# Design review: a two-helix minibinder against ribosomal protein uS9

A proline on a strand, close to a tyrosine and a loop threonine, marked the middle of this site on small ribosomal subunit protein uS9 from Bacillus subtilis. Acidic residues lay to either side, and a 64-residue minibinder addressed the surface with two helices. Every structure and binding outcome here was computed, and nothing was measured.

Target sequence: AQVQYYGTGRRKSSVARVRLVPGEGRIVVNNREISEHIPSAALIEDIKQPLTLTETAGTYDVLVNVHGGGLSGQAGAIRHGIARALLEADPEYRTTLKRAGLLTRDARMKERKKYGLKGARRAPQFSKR

Starting binder: SEEARREFRERIRRVLDVMIPLVLYAIQRGVETGDYEHARAHLRKIFRIHGRRFRRIIEEYLAQ

Modelled complex:
């Protein structure tokens, strides 16, 4: 079976299902090149941020099915989905992605680490909780 | 320490688990296309991007 890492990303009403597969850095959205689906260089750079920060750009192809919302919301959903797929590939990316705020769908940055059981249930990799 | 050795082995294993499928894909594409220059560049990129993680992991382990 071919290796794939999955992540679902969300931003407002946009939902993106993201698959990372071995490849050479292509990003395909709804069966079209990303530039055809999202003709905004700024949004495309935002989408690529998780790959840039983990330095994995160019070794995976990114396959996306996205629906709902406008282009800005879809870009955020895709970015979020890529970040979650990278975590499936290697948990060591968590610190880098979390510090950049790429693991949250809504930007409530002051609350993401302190509130809710999600933070408490995701003990640091090294500590025993 | 024993915990440090266990963590080191796990980190190395995870990098290998990531790299092996990427390398196999690059080799398979090279065989399918017959374009060995591209395949070599593709492999170099994989090792450049993911291989430096080995050095970092080793350096962090040895600094303990």
């Amino acid at each position: 079976a071919q290796v794939q890492y999955y992540g679902t990303g969300r931003r407002k009403s946009s939902v993106a299902r993201v698959r990372l597969v071995p490849g050479e850095g292509r990003i395909v959205v709804n069966n079209r090149e990303i530039s055809e689906h999202i003709p905004s260089a700024a949004l495309i750079e935002d989408i690529k941020q998780p790959l840039t920060l983990t330095e994995t750009a160019g070794t995976y192809d990114v396959l996306v099915n996205v629906h709902g919302g406008g282009l800005s919301g879809q870009a955020g959903a895709i970015r979020h989905g890529i970040a979650r797929a990278l975590l499936e590939a290697d948990p060591e990316y968590r610190t880098t992605l979390k510090r950049a705020g790429l693991l949250t769908r809504d930007a409530r940055m002051k609350e993401r680490k302190k509130y809710g059981l999600k933070g408490a249930r995701r003990a640091p990799q090294f500590s025993k909780r | 320490s024993e915990e440090a050795r266990r963590e080191f082995r796990e980190r190395i294993r995870r990098v290998l688990d990531v790299m092996i499928p990427l390398v196999l894909y690059a080799i398979q594409r090279g065989v399918e296309t017959g374009d060995y220059e591209h395949a070599r560049a593709h492999l170099r990129k994989i090792f450049r991007i993911h291989g430096r993680r080995f050095r970092r992991i080793i350096e962090e382990y040895l600094a303990q």

In the starting model, the binder's first helix set L22 against the target's P22, T59 and Y60, while its R11 and R14 reached the acidic patch of target D90 and E92. The second helix brought H38 and H42 to target E24, R52 to target E55, and R53 to target D90. Each step was compared with the baseline, meaning the best design up to that point.

## The first helix and the middle of the site

Step 1 gave the binder E7K and L22I, and its predicted affinity fell. On the first helix, E7 had made no lasting contact, whereas L22 had rested on target P22, T59 and Y60. The variant could not be placed reliably on the target. Isoleucine branches close to the backbone and may have fitted poorly, but the charge reversal at position 7 could also have mattered. Both swaps were dropped.

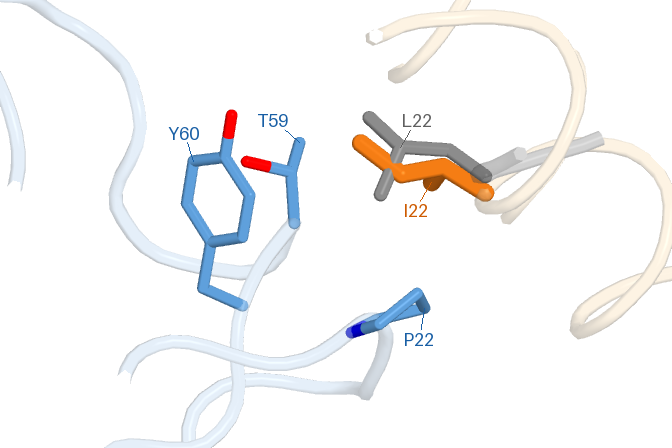
L22I beside target P22, T59 and Y60, with the old side chain in gray, the new one in orange and the target's residues in blue. These views use one predicted model apiece and draw its polar contacts as dashes; a bond that most other predictions lack is treated as absent in the text.

Step 2 set V18E against the baseline, and the advantage in predicted binding went to the baseline. The binder's V18, a helical turn from L22, had only grazed target Y60 and A89. With glutamate there, the model settled on no dependable arrangement, so no new contacts could explain the loss. The starting design remained the baseline.

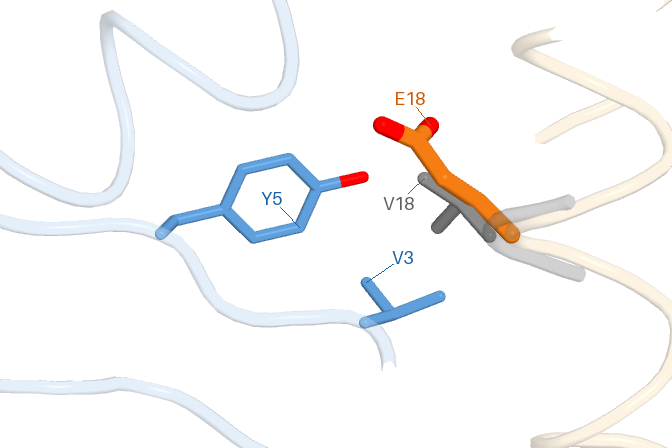
V18E with target V3 and Y5, the old binder overlaid on the new pose.

Under V18E and L62E together, in step 3, the modelled interface became slightly stronger. Where valine had made glancing contact, the binder's E18 now lay against target Y60 and Y93 and hydrogen-bonded to both, although it sat near the like charge of target D90. The binder's I49 and H50 lost their hold on target T59.

Position 62, near the end of the second helix, had no steady contact before or after. L62E was the only difference from step 2, so it seemed to help indirectly, in a way the contacts did not reveal. Both swaps entered the baseline.

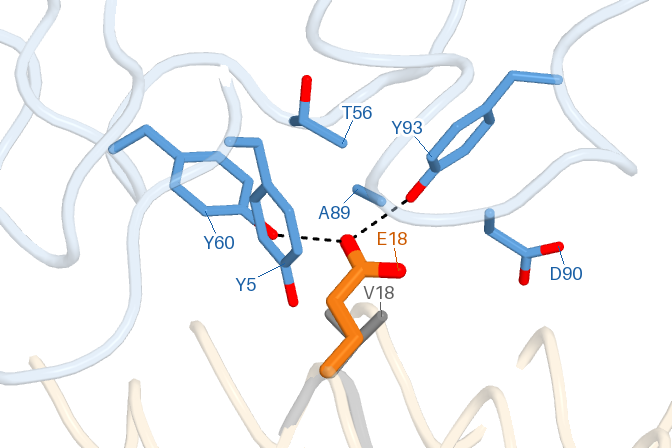
V18E among target Y5, T56, Y60, A89, D90 and Y93.

In step 4, R29Y pushed predicted binding sharply downward. The binder's R29, late in the first helix, had just brushed target E24, and the tyrosine variant had no trustworthy placement. A positive charge near that glutamate may have been useful, though so light a contact hardly explained so large a loss. R29 stayed.

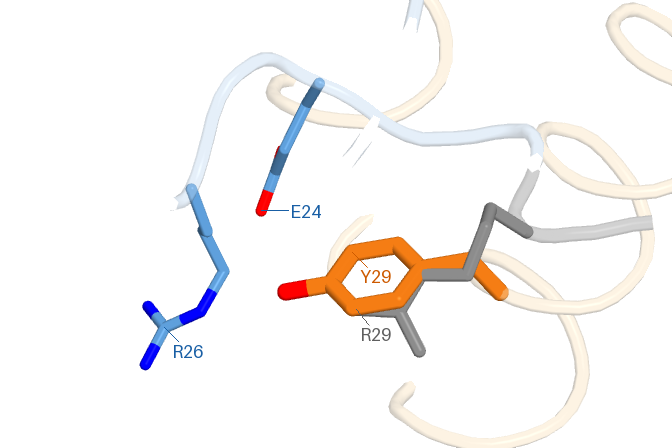
R29Y near target E24 and R26.

When the binder carried P21T, in step 5, its expected affinity fell steeply. The binder's P21 had nestled against target V3, and with threonine the binding mode became uncertain. Proline offers a compact nonpolar ring and tends to bend a helix, and either property might have helped seat the first helix. The swap was discarded.

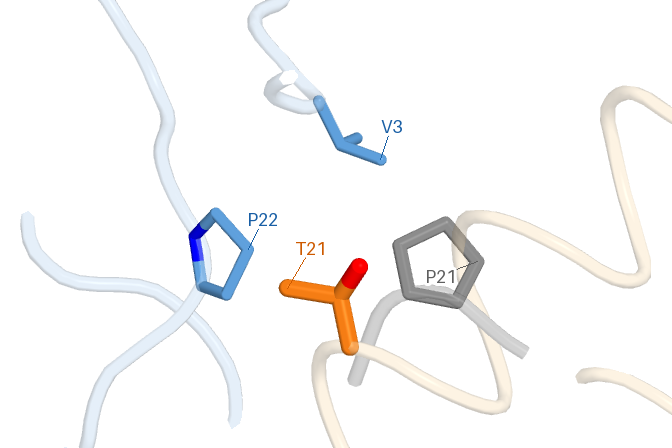
P21T beside target V3 and P22.

Step 6 compared D17N plus E18T with the baseline, and predicted binding favored the variant. The binder's D17 had skimmed target Y5, while N17 made no lasting contact. T18 gave up the glutamate's hydrogen bonds to target Y60 and Y93 and only lightly touched target Y5, Y60 and A89.

Each swap removed a negative charge from a helix facing an acidic surface, so reduced repulsion, particularly from target D90, may have outweighed the lost bonds. Neither could be credited alone. The baseline now carried N17, T18 and E62.

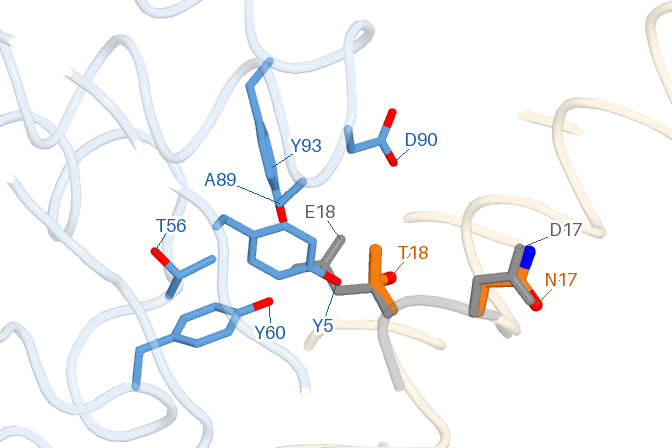
E18T and D17N with target Y5, T56, Y60, A89, D90 and Y93.

## Around the target's D90 and E92

Under N17V and R53V, in step 7, the computed interface became weaker. Binder position 17 had no steady partner in either form. On the second helix, R53 had formed a salt bridge with target D90 and had both leaned on and hydrogen-bonded to target Y93, whereas valine merely lay against target E92.

The binder's R14 lost its salt bridge to target E92 and found target P91 and the backbone of E88 and A89, while binder H38 lost its packing against target E24. Valine's short, nonpolar side chain at position 53 was a plausible cause of the loss, though the swaps were not separated. Neither was kept.

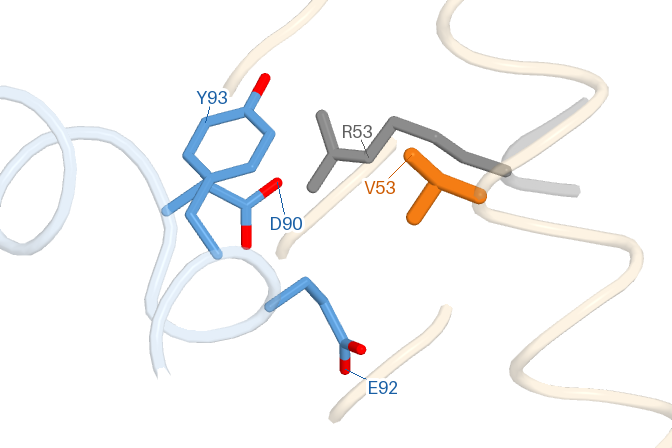
R53V beside target D90, E92 and Y93.

In step 8, R11H with P21I drove predicted binding far downward. The binder's R11 had lain along target E92 in a salt bridge, and its P21 had met target V3. No credible pose emerged for the variant. Histidine is shorter than arginine and mostly uncharged, which would make it a poorer partner for glutamate. Replacing P21 alone had already been costly, however, so the share due to R11H was unknown. The baseline stood.

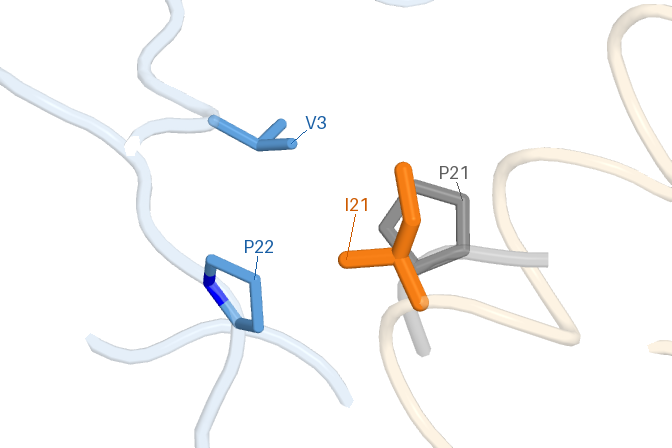
P21I beside target V3 and P22.

With R53Y, in step 9, the binder's predicted affinity held about steady. Tyrosine lost the salt bridge to target D90 and the hydrogen bond to Y93, but it rested against target E92 and Y93 and hydrogen-bonded to the backbone of target T54. Elsewhere, binder V15 met target E92, binder T18 bonded to target D90 and the A89 backbone, and binder R14 lost its bridge to E92.

These exchanges apparently balanced, suggesting that a large side chain with a polar tip could serve here without a charge. The baseline kept R53.

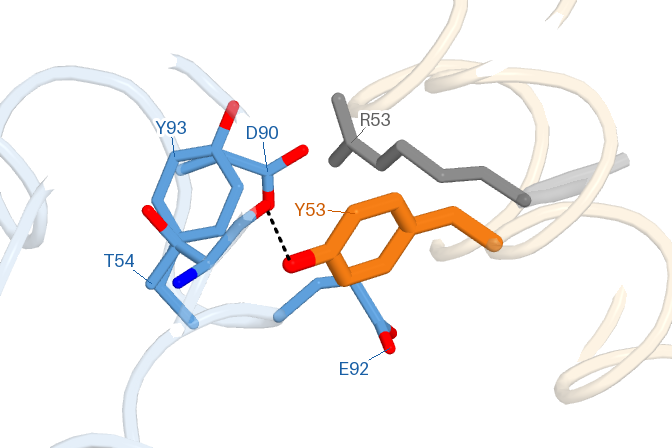
R53Y with target T54, D90, E92 and Y93.

## The flanks of the site

Step 10 matched Y25E against the baseline, and predicted binding came out roughly tied. Y25, on the binder's first helix, had covered target P22 and G23. Glutamate still touched P22 and added a hydrogen bond to target Q2. Binder R29 settled against target G23 and E24, binder T18 bonded to the backbone of target A89, and binder R14 lost its bridge to target E92. The new contacts may have made up for the missing ring, but the swap was not adopted.

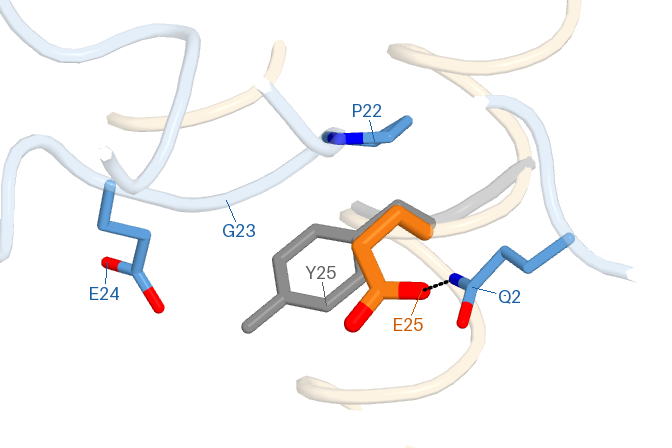
Y25E with target Q2, P22, G23 and E24.

Under V15H, in step 11, the modelled interface became neither clearly stronger nor weaker. Neither side chain at this first-helix position held a steady contact, which probably explained the tolerance. Binder R14 traded its salt bridge with target E92 for close contact with D90 and P91. Binder I49 met target E55 as binder R52 lost its bridge to that residue. V15 remained.

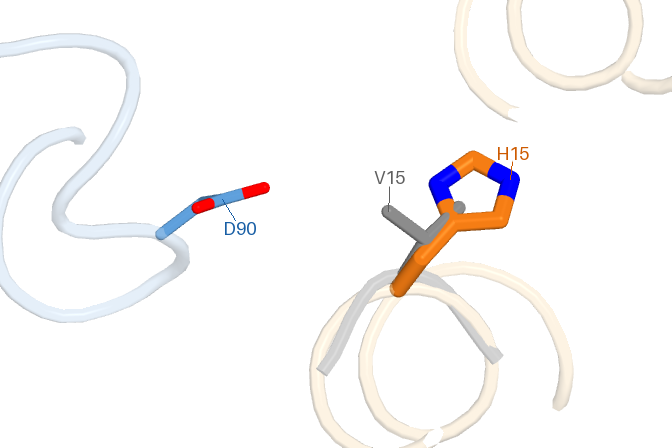
V15H near target D90.

## The surface at the target's P22 and T59

In step 12, L22Y with I57N sent predicted binding steeply downward. The binder's L22 had fitted against target P22, T59 and Y60, while I57, on the second helix, had no regular target contact. The variant's position on the target was unresolved. Tyrosine may have been too bulky, or losing isoleucine may have disturbed the binder's own fold. Both swaps were left behind.

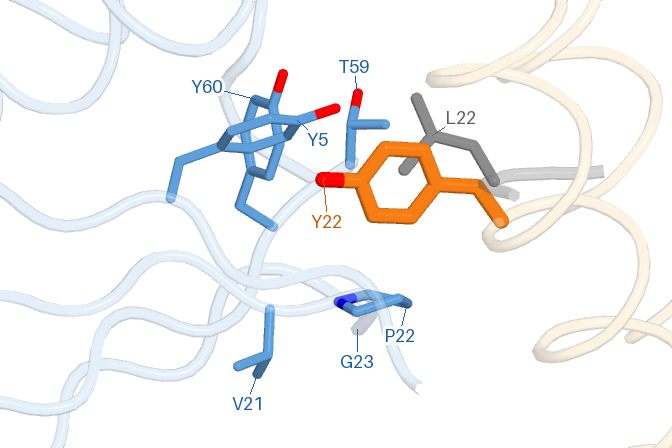
L22Y among target Y5, V21, P22, G23, T59 and Y60.

When the binder carried L22S and Y25I, in step 13, its expected affinity dropped a long way. The old side chains, a turn apart, had both touched target P22, with leucine also reaching T59 and Y60 and tyrosine reaching G23. No reliable complex was predicted. Shrinking both probably left too little cover over the target's proline, though neither swap could be blamed alone. The baseline was unchanged.

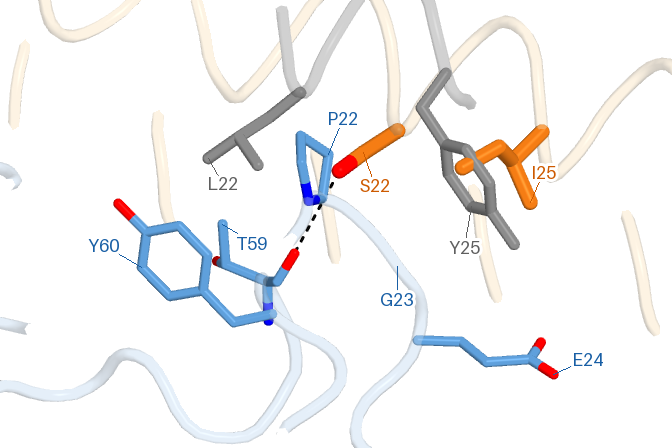
L22S and Y25I with target P22, G23, E24, T59 and Y60.

Step 14 set L22N against the baseline, and the baseline had a large advantage in predicted binding. Asparagine still touched target P22 and T59 and hydrogen-bonded to the backbone of G23 and T59, but it lost leucine's contact with target Y60.

Binder Y25 came away from target P22, binder H38 lost its packing against target E24, and binder R53 lost its hydrogen bond to target Y93. New contacts from binder R14, T18 and P21 to target P91, Y60 and P22, respectively, did not compensate. The short amide may have made its bonds only at the expense of its neighbors' fit. It was not carried forward.

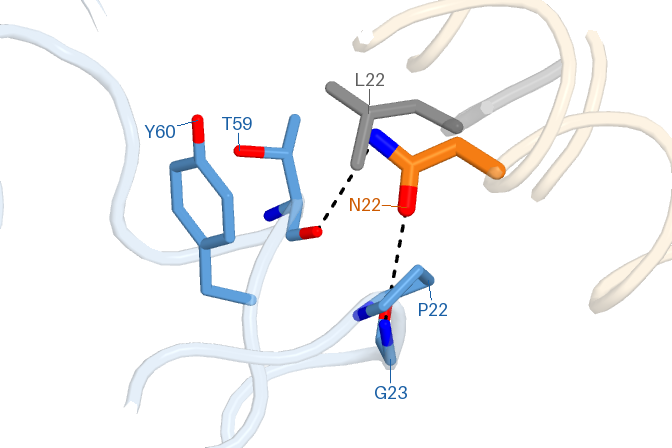
L22N with target P22, G23, T59 and Y60.

In step 15, L22Q pushed predicted binding upward. Glutamine also gave up target Y60, but it kept leucine's contacts with target P22 and T59 and hydrogen-bonded to the T59 backbone. Binder R14 gained contact with target P91 and binder T18 with target A89, while binder R53 lost its hydrogen bond to target Y93.

This time the binder's Y25 and H38 kept their contacts. Glutamine is one methylene longer than asparagine, and that reach plausibly let its amide find the backbone without unsettling them. The swap joined the baseline.

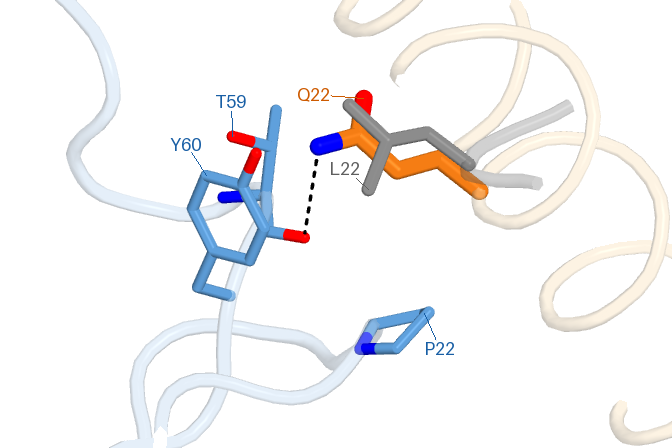
L22Q beside target P22, T59 and Y60.

## The whole interface

The best design came from step 15 and differed from the start by D17N, V18T, L22Q and L62E. Its predicted binding was far better than the starting binder's, although the modelled interface was only moderately confident.

Final binder: SEEARREFRERIRRVLNTMIPQVLYAIQRGVETGDYEHARAHLRKIFRIHGRRFRRIIEEYEAQ

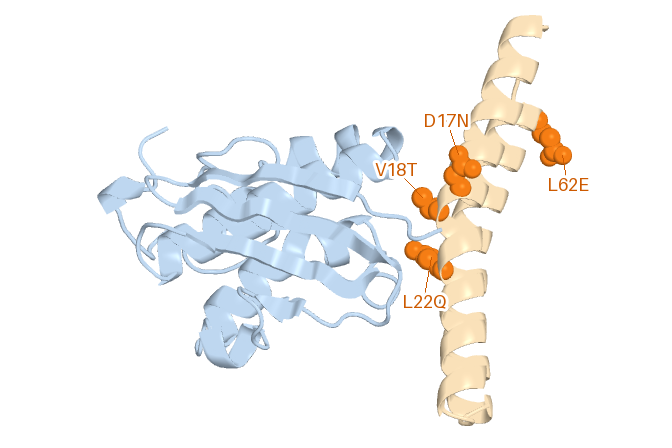
The whole final complex, with the target in pale blue, the binder in pale orange and the side chains that differ from the start as orange spheres.

At the center, the predictions favored glutamine at binder position 22, where it could lie against target P22 and T59 and bond to the T59 backbone. Leucine was the runner-up and asparagine was much poorer. Isoleucine, tyrosine and serine all lost, though each came with a second swap. The predictions also favored proline at binder position 21, against target V3, and neutral N17 and T18 over an acidic pair, with T18 fitting against target Y5 and A89.

Around that center, the favored design met the target's acids with basic or polar side chains: binder R11, R14 and R53 at target D90 and E92, binder R52 at target E55, and binder H38 and H42 at target E24. Binder Y25 covered target P22 and G23, and binder K45 lay against target G58. Y25E, R53Y and V15H were each tolerated without gain. The predictions argued most clearly against replacing the binder's P21, exchanging its R29 for tyrosine, or shortening the amide at position 22, even when that added hydrogen bonds.